# Fitting a helical minibinder to proteasome assembly chaperone 4

An exposed β-sheet poses a chemical problem: its nonpolar and polar side chains lie side by side, so a binder that covers one kind must also accommodate the other. The site considered here, on proteasome assembly chaperone 4 from Anthozoa, consisted of such strands and their neighbouring loops.

Target sequence: MENERQSNGETALSINGKVPVPAECKFTLHTFSDTLLDQKVHFQILKMTDSLYVWIGTSPEMDALAVAMCTKYDPVPSVVNLIGSKADLSSTTLAQRLAKKTNKQCFVSYNIPTENMLLGLVEQRINQEIKEKPQLF

Starting minibinder, 87 residues: SSKLWEKIDAIVLLGGAFALAIKLYLKSKGKSLSDLEEFKNSEYYKEYEKIINEVKKLFKEDDFKKAKEIAEKEMEKLEEDLEASKN

The two are predicted to dock like this:
């Protein structure tokens, strides 16, 4: 009876080789920054299962969050504002556009004051990153 | 420098965990995006709220590395829960 050797040693020994790290790689965090109108803007792209979370800010805050996704019945993605003032359309607008561009569910947290007038430049910079590194979206 | 980035990473990973909690809520309750106003009354939001409060305490102690680790662990748990719910 040699079957008992196969099941004891090898199964037990492989546990430490299986790092409690993300061996499944269920998400990745892509971080970059750029200077837009003399302001340093930080970007973080969190690629998750079938969805994206895009955070944009100049400081470590999360004052806003919106989610958008494409539906089969409407060329305009559905969007919901989850955090922040409904009067501030920055996160909802960017979420809709990114969901349409990527055909993914997109969460967007845009944390730059609207008076800084950076939203269009931020969108252009994200579109550039999608073009240059599509595997991270 | 690196402490600032760990704080930003923690905040973003918490946002990711919030996003995954929303996805899990929608799937497990059979709800659509239009039903998200009620998410804050769900057990998924209440669990997320506990994580947020723990991270806020660590932020006050400037322990951004541990805050990031807690957010990463919550992301991993929620991704596993989502994967299990696909079947």
């Amino acid at each position: 009876m040699e079957n008992e050797r196969q099941s004891n040693g090898e199964t037990a020994l492989s546990i430490n080789g299986k790092v409690p790290v993300p061996a499944e790689c269920k998400f990745t965090l892509h971080t970059f920054s750029d200077t837009l109108l003399d302001q340093k803007v930080h970007f973080q792209i969190l690629k998750m299962t079938d969805s994206l979370y895009v955070w944009i800010g100049t400081s470590p805050e999360m004052d806003a969050l919106a989610v958008a996704m494409c539906t089969k019945y409407d060329p305009v993605p559905s969007v919901v504002n989850l955090i922040g003032s409904k009067a501030d359309l920055s996160s909802t607008t960017l979420a809709q556009r990114l969901a349409k561009k990527t055909n993914k569910q997109c969460f967007v947290s845009y944390n730059i004051p609207t008076e800084n007038m950076l939203l269009g430049l931020v969108e252009q910079r994200i579109n550039q990153e999608i073009k240059e590194k599509p595997q991270l979206f | 420098s690196s402490k600032l980035w760990e704080k930003i990473d923690a905040i973003v990973l918490l946002g990711g965990a919030f996003a995954l909690a929303i996805k899990l809520y929608l799937k497990s309750k059979g709800k659509s995006l239009s039903d998200l106003e009620e998410f804050k009354n769900s057990e998924y939001y209440k669990e997320y709220e506990k994580i947020i409060n723990e991270v806020k305490k660590l932020f006050k102690e400037d322990d951004f590395k541990k805050a990031k680790e807690i957010a990463e662990k919550e992301m991993e748990k929620l991704e596993e829960d989502l994967e299990a719910s696909k079947n």

All structures and binding outcomes below were predicted by computation, and none was measured in an experiment.

The starting binder laid its first helix across the strands, with further contacts from a loop and its third helix. Each step mutated the best design so far, called the reference, and was compared with it.

## Step 1: Val12Gly

With Val12Gly applied, predicted binding was greatly reduced. Val12, in the first helix, had rested against target Gln44, Tyr53 and Trp55, whereas glycine offered only a backbone hydrogen bond to Gln44. Removing the side chain probably left the aromatic rings uncovered and may also have loosened the helix.

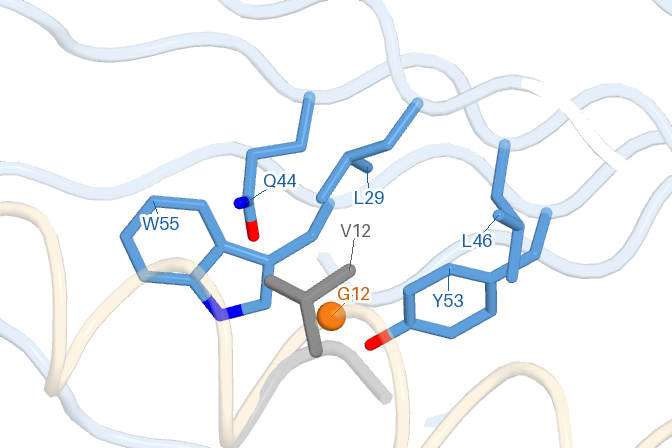
Val12Gly near target Gln44, Tyr53 and Trp55, with the old side chain in gray, the new residue in orange and target residues in blue. Dashes in these pictures mark polar contacts in a single prediction; some don't hold up in repeat predictions, and the text doesn't count them.

## Step 2: Ile11Lys/Ala19Ile

Per the model, Ile11Lys/Ala19Ile probably impaired recognition severely. In the first helix, Ile11 had touched target Pro60 and Glu61, and Ala19 had touched target Phe107. The mutant could not be placed reliably, so its contacts could not show which mutation was responsible.

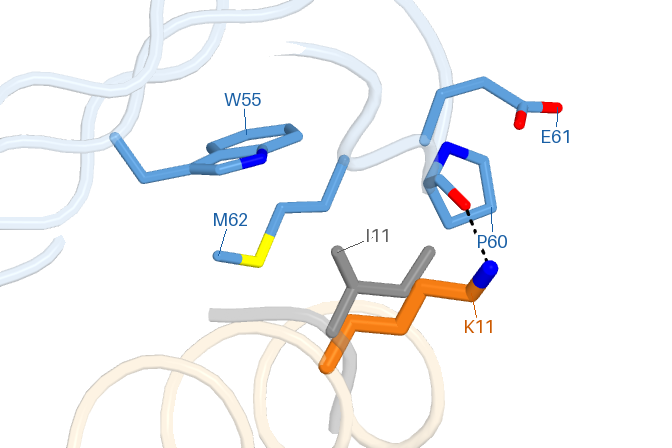
Ile11Lys near target Trp55, Pro60, Glu61 and Met62.

## Step 3: Asp9Ser/Lys23Gln

Asp9Ser/Lys23Gln gave a design expected to bind much as before, and it was not retained. Binder Asp9 had contacted target Leu29 and hydrogen-bonded to Gln44, while serine only grazed them. Farther along the first helix, Gln23 lost lysine's hydrogen bond to the target Thr49 backbone but kept the one to Ser51, added one to Gln105 and lay against Phe107. Gains and losses may have cancelled.

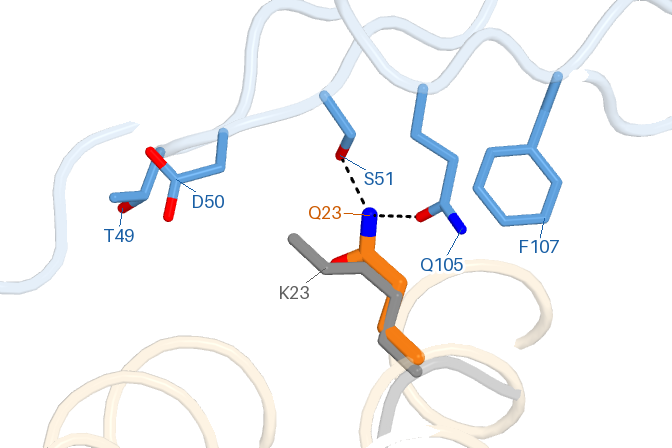
Lys23Gln beside target Thr49, Ser51, Gln105 and Phe107.

## Step 4: Ile11Lys

With Ile11Lys alone, modelled binding fell sharply. The side chain left target Pro60 and Glu61 for Met62, and binder Lys7 also lost its hold on Pro60. A flexible, charged residue was apparently a poor substitute for a branched hydrocarbon against this target loop, which could suffice to explain step 2.

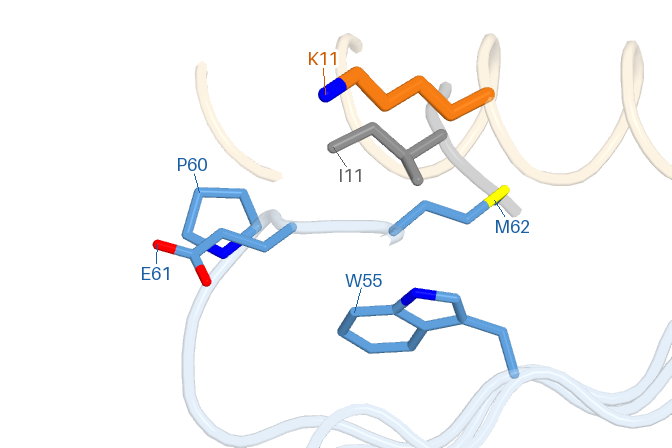
Ile11Lys beside the target loop residues Pro60, Glu61 and Met62.

## Step 5: Leu13Tyr/Leu33Phe

According to the model, Leu13Tyr/Leu33Phe probably weakened recognition. In the first helix, Tyr13 kept target Phe27 but exchanged Leu46 for Leu29. In the binder loop, Phe33 kept leucine's contacts with target Val67, Met69, Ser78 and Val80 and added Ala68. These contacts did not explain the decline.

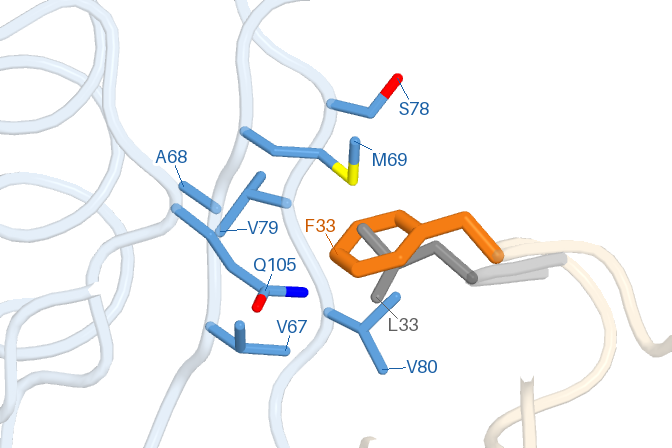
Leu33Phe among target Val67, Ala68, Met69, Ser78 and Val80.

## Step 6: Asp9Ser/Asp81Glu

Asp9Ser/Asp81Glu made the design a far poorer binder in the prediction. Ser9 still hydrogen-bonded to target Gln44 but no longer leaned on Leu29. Position 81, in the third helix, had no consistent target contact with either side chain, which pointed tentatively to position 9.

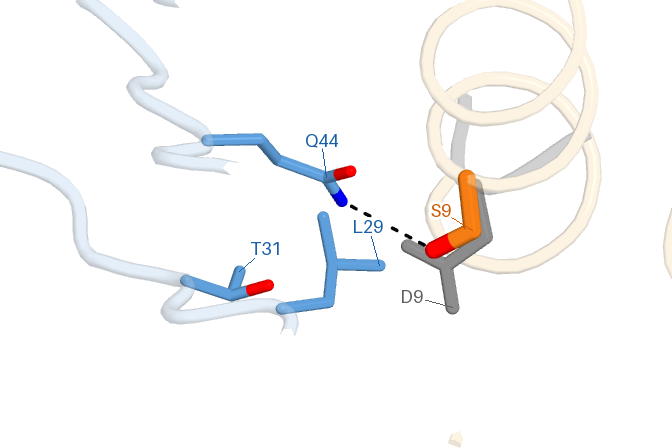
Asp9Ser near target Leu29, Thr31 and Gln44.

## Step 7: Asp9Ser

With only Asp9Ser introduced, computed binding was again much weaker. The hydrogen bond to target Gln44 survived, but the Leu29 contact disappeared and the binder shifted on the target. The shorter serine may have been unable to hold the original arrangement. In hindsight, Lys23Gln may have compensated in step 3. The starting design remained the reference.

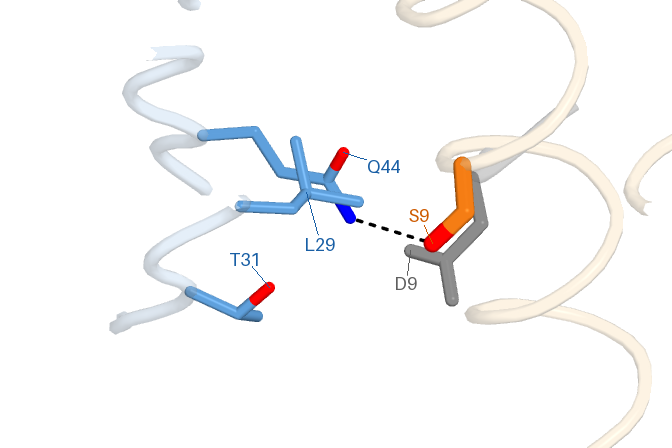
The single mutation Asp9Ser, with target Leu29, Thr31 and Gln44.

## Step 8: Gly15Gln/Ala19Ile

Per the model, Gly15Gln/Ala19Ile probably enhanced recognition, and this design became the reference. Gly15 had scarcely reached target Tyr53 and Met62; glutamine lay against both and hydrogen-bonded to Tyr53. One helical turn away, Ile19 kept alanine's contact with target Phe107 and extended to Met48, Tyr53 and Leu65. Both mutations seemed to fill unused space, although neither was tested alone.

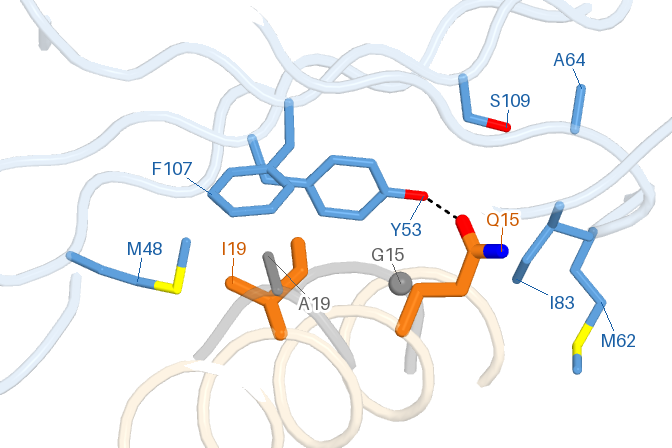
Gly15Gln/Ala19Ile facing target Met48, Tyr53, Met62 and Phe107.

## Step 9: Lys7Tyr/Ile8Met

Lys7Tyr/Ile8Met yielded a design predicted to bind far worse. Early in the first helix, Tyr7 touched target Pro60 as lysine had. Ile8, however, had nestled among target His42, Gln44, Trp55 and Pro60, and methionine retained only Trp55. Binder Gln15 also lost its hydrogen bond to target Tyr53. The contacts implicated position 8, without excluding a cost from the tyrosine.

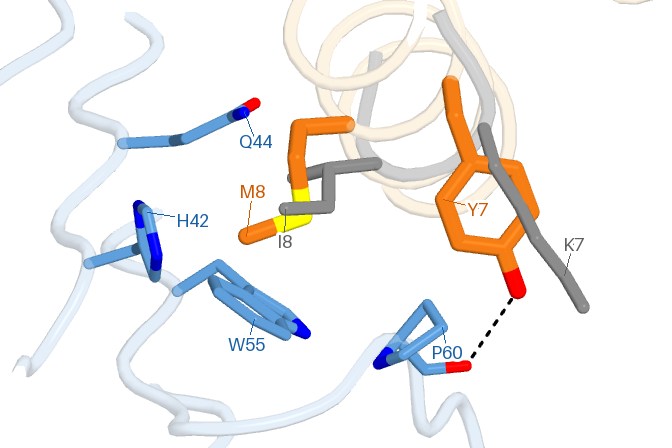
Lys7Tyr/Ile8Met near target His42, Gln44, Trp55 and Pro60.

## Step 10: Ile19Met

With Ile19Met applied, expected binding dropped steeply. Isoleucine had bridged target Met48, Tyr53, Leu65 and Phe107, but the mutant yielded no dependable arrangement to inspect. Because methionine is also nonpolar, the result suggested that shape mattered as well as hydrophobicity.

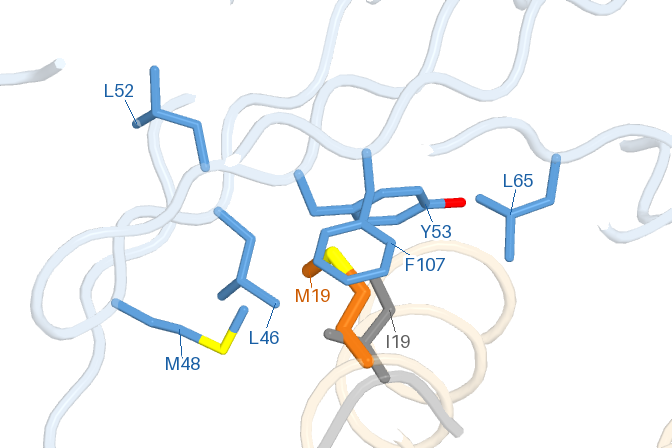
Ile19Met among target Met48, Tyr53, Leu65 and Phe107.

## Step 11: Ile19Glu

The model indicated that Ile19Glu probably damaged recognition badly. Again the binder's placement was too uncertain to assign contacts. A carboxylate in isoleucine's largely nonpolar surroundings would presumably have shed water with little compensation.

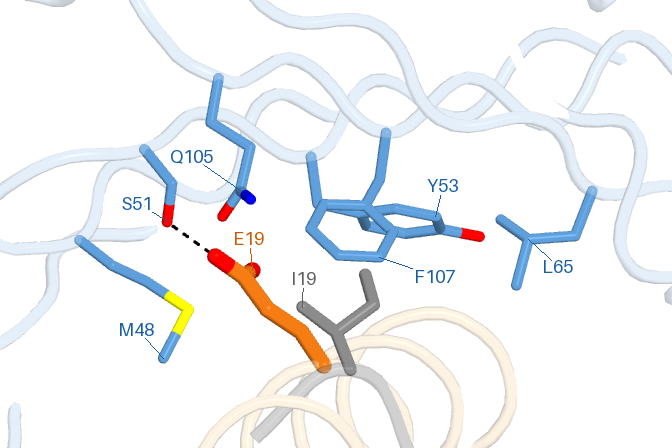
Ile19Glu near target Met48, Tyr53, Leu65 and Phe107.

## Step 12: Leu33Phe

Leu33Phe made the design a better predicted binder and joined Gly15Gln/Ala19Ile in the reference. In this background, the loop leucine had reached only target Val67 and Met69. Phenylalanine kept both and added Val80, Leu82, Gln105 and Phe107, so its broad ring probably covered more of this mostly nonpolar patch.

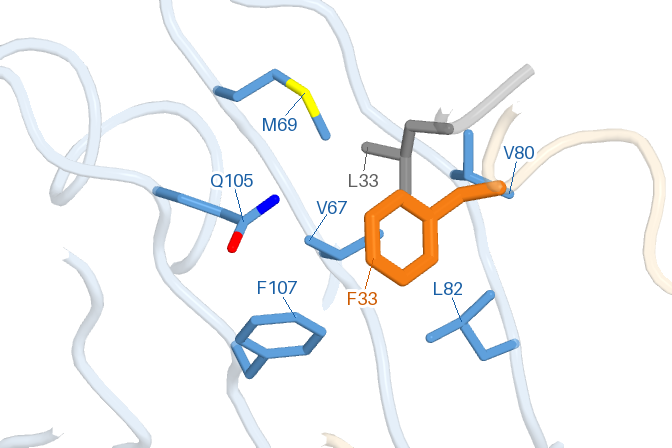
Leu33Phe with target Val67, Met69, Val80, Leu82, Gln105 and Phe107.

## Step 13: Ile8Gln

With Ile8Gln in place, modelled binding was reduced. Glutamine hydrogen-bonded to target Gln44 and still touched Trp55 and Pro60, but lost His42, while binder Ile11 slipped off target Pro60. The new polar bond apparently did not repay the loss of isoleucine's close fit.

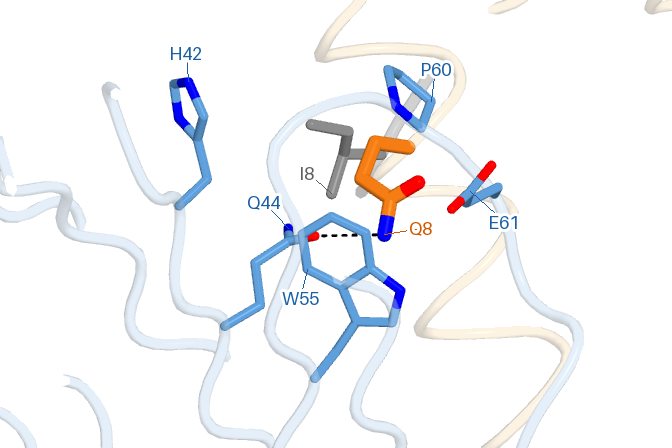
Ile8Gln beside target His42, Gln44, Trp55 and Pro60.

## Step 14: Asn41Lys

Per the model, Asn41Lys probably left recognition about the same, and it was not carried forward. Neither residue at this binder loop position engaged the target consistently. Elsewhere, binder Lys68 approached the similarly charged target Arg5, without evident cost.

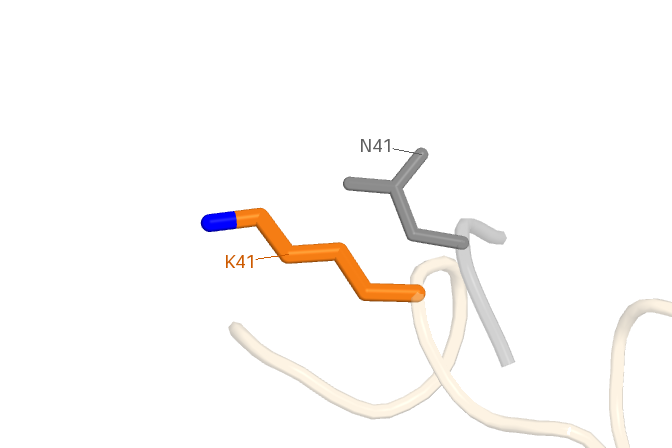
Asn41Lys, with no target residue near enough to be drawn.

## Step 15: Leu4Ser

Leu4Ser produced a design expected to bind less well. Near the start of the first helix, leucine had rested on target Pro60, whereas serine made no lasting contact. The small polar side chain probably left the proline ring more exposed.

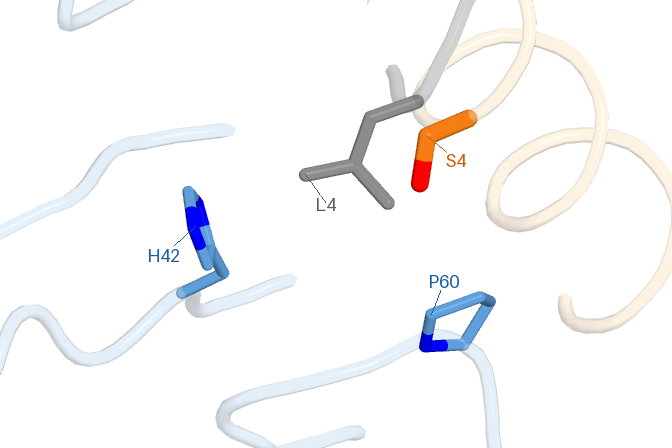
Leu4Ser near target His42 and Pro60.

## Step 16: Leu4Val

With Leu4Val applied, predicted binding also declined. Valine was nonpolar, yet it too lost the contact with target Pro60. Taken with serine, this suggested that binder position 4 needed leucine's reach, and perhaps its stronger preference for a helix.

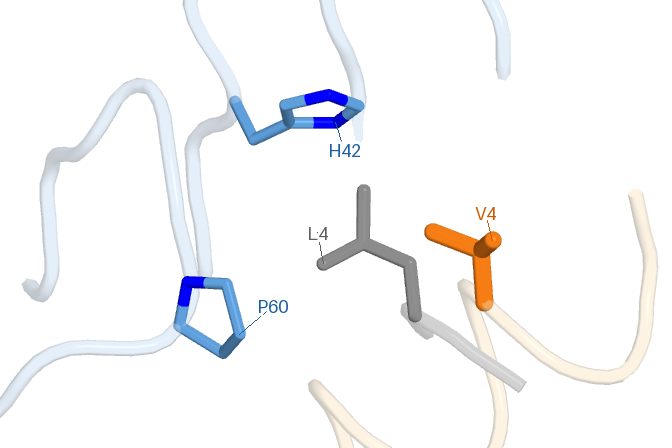
Leu4Val near target His42 and Pro60.

## Step 17: Glu72Ile

According to the model, Glu72Ile probably made little difference to recognition, so the reference stood. In the third helix, glutamate had lain against target Phe27, which isoleucine only brushed. That contact appeared to contribute little.

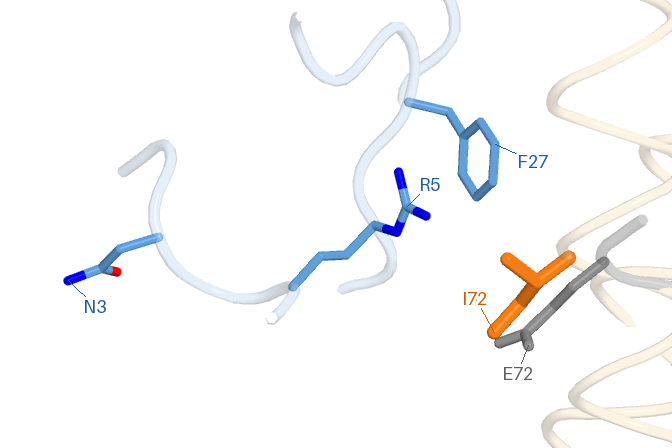
Glu72Ile with target Asn3, Arg5 and Phe27.

## Step 18: Leu13Tyr

Leu13Tyr made the design bind better in the prediction and was retained. Tyrosine touched target Phe27 and Leu29, just as leucine had, so new partners did not explain the gain. Its ring may have fitted Phe27 more closely in this background. Leu13Tyr and Leu33Phe had been unfavorable together in step 5, suggesting that their value depended on the presence of Gly15Gln/Ala19Ile.

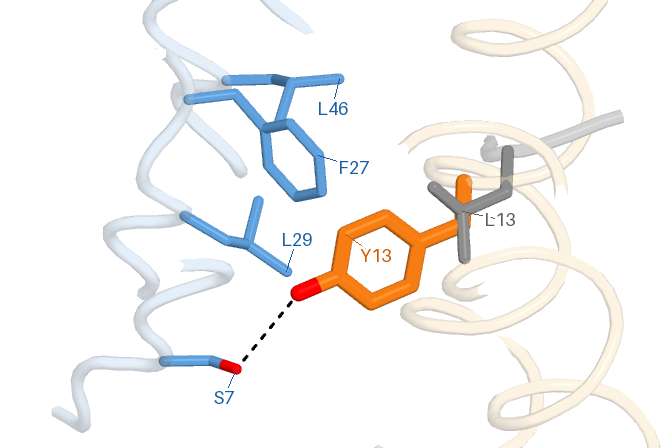
Leu13Tyr beside target Phe27, Leu29 and Leu46.

## The final design: Leu13Tyr/Gly15Gln/Ala19Ile/Leu33Phe

The design from step 18 was the best overall. It was predicted to bind far better than the starting design, and its interface was modelled with confidence.

Final sequence: SSKLWEKIDAIVYLQGAFILAIKLYLKSKGKSFSDLEEFKNSEYYKEYEKIINEVKKLFKEDDFKKAKEIAEKEMEKLEEDLEASKN

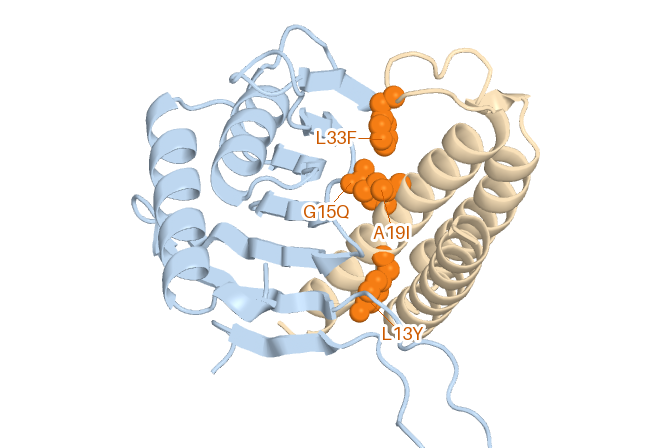
The whole final complex, with the target in pale blue, the binder in pale orange and the side chains of Leu13Tyr/Gly15Gln/Ala19Ile/Leu33Phe as orange spheres.

## What the predictions favored at this site

The predictions favored a first helix with closely fitted nonpolar side chains. Binder Leu4, Ile8 and Ile11 gathered around target Pro60, binder Val12 covered target Tyr53 and Trp55, and binder Ile19 met target Met48, Tyr53, Leu65 and Phe107. Polar residues sat where they found partners: binder Asp9 with target Gln44, binder Gln15 with target Tyr53, and binder Lys23 with target Ser51 and Gln105.

Once Gln15 and Ile19 were present, aromatic rings were favored at binder position 13, against target Phe27 and Leu29, and at position 33, against target Val67, Met69 and Phe107. The mutations at binder positions 41 and 72 changed little.

The changes to avoid, by these predictions, were removing the side chain at position 12, shortening those at 4 or 9, placing lysine at 11 or glutamate at 19, and trading branched isoleucine for a flexible chain at 8 or 19.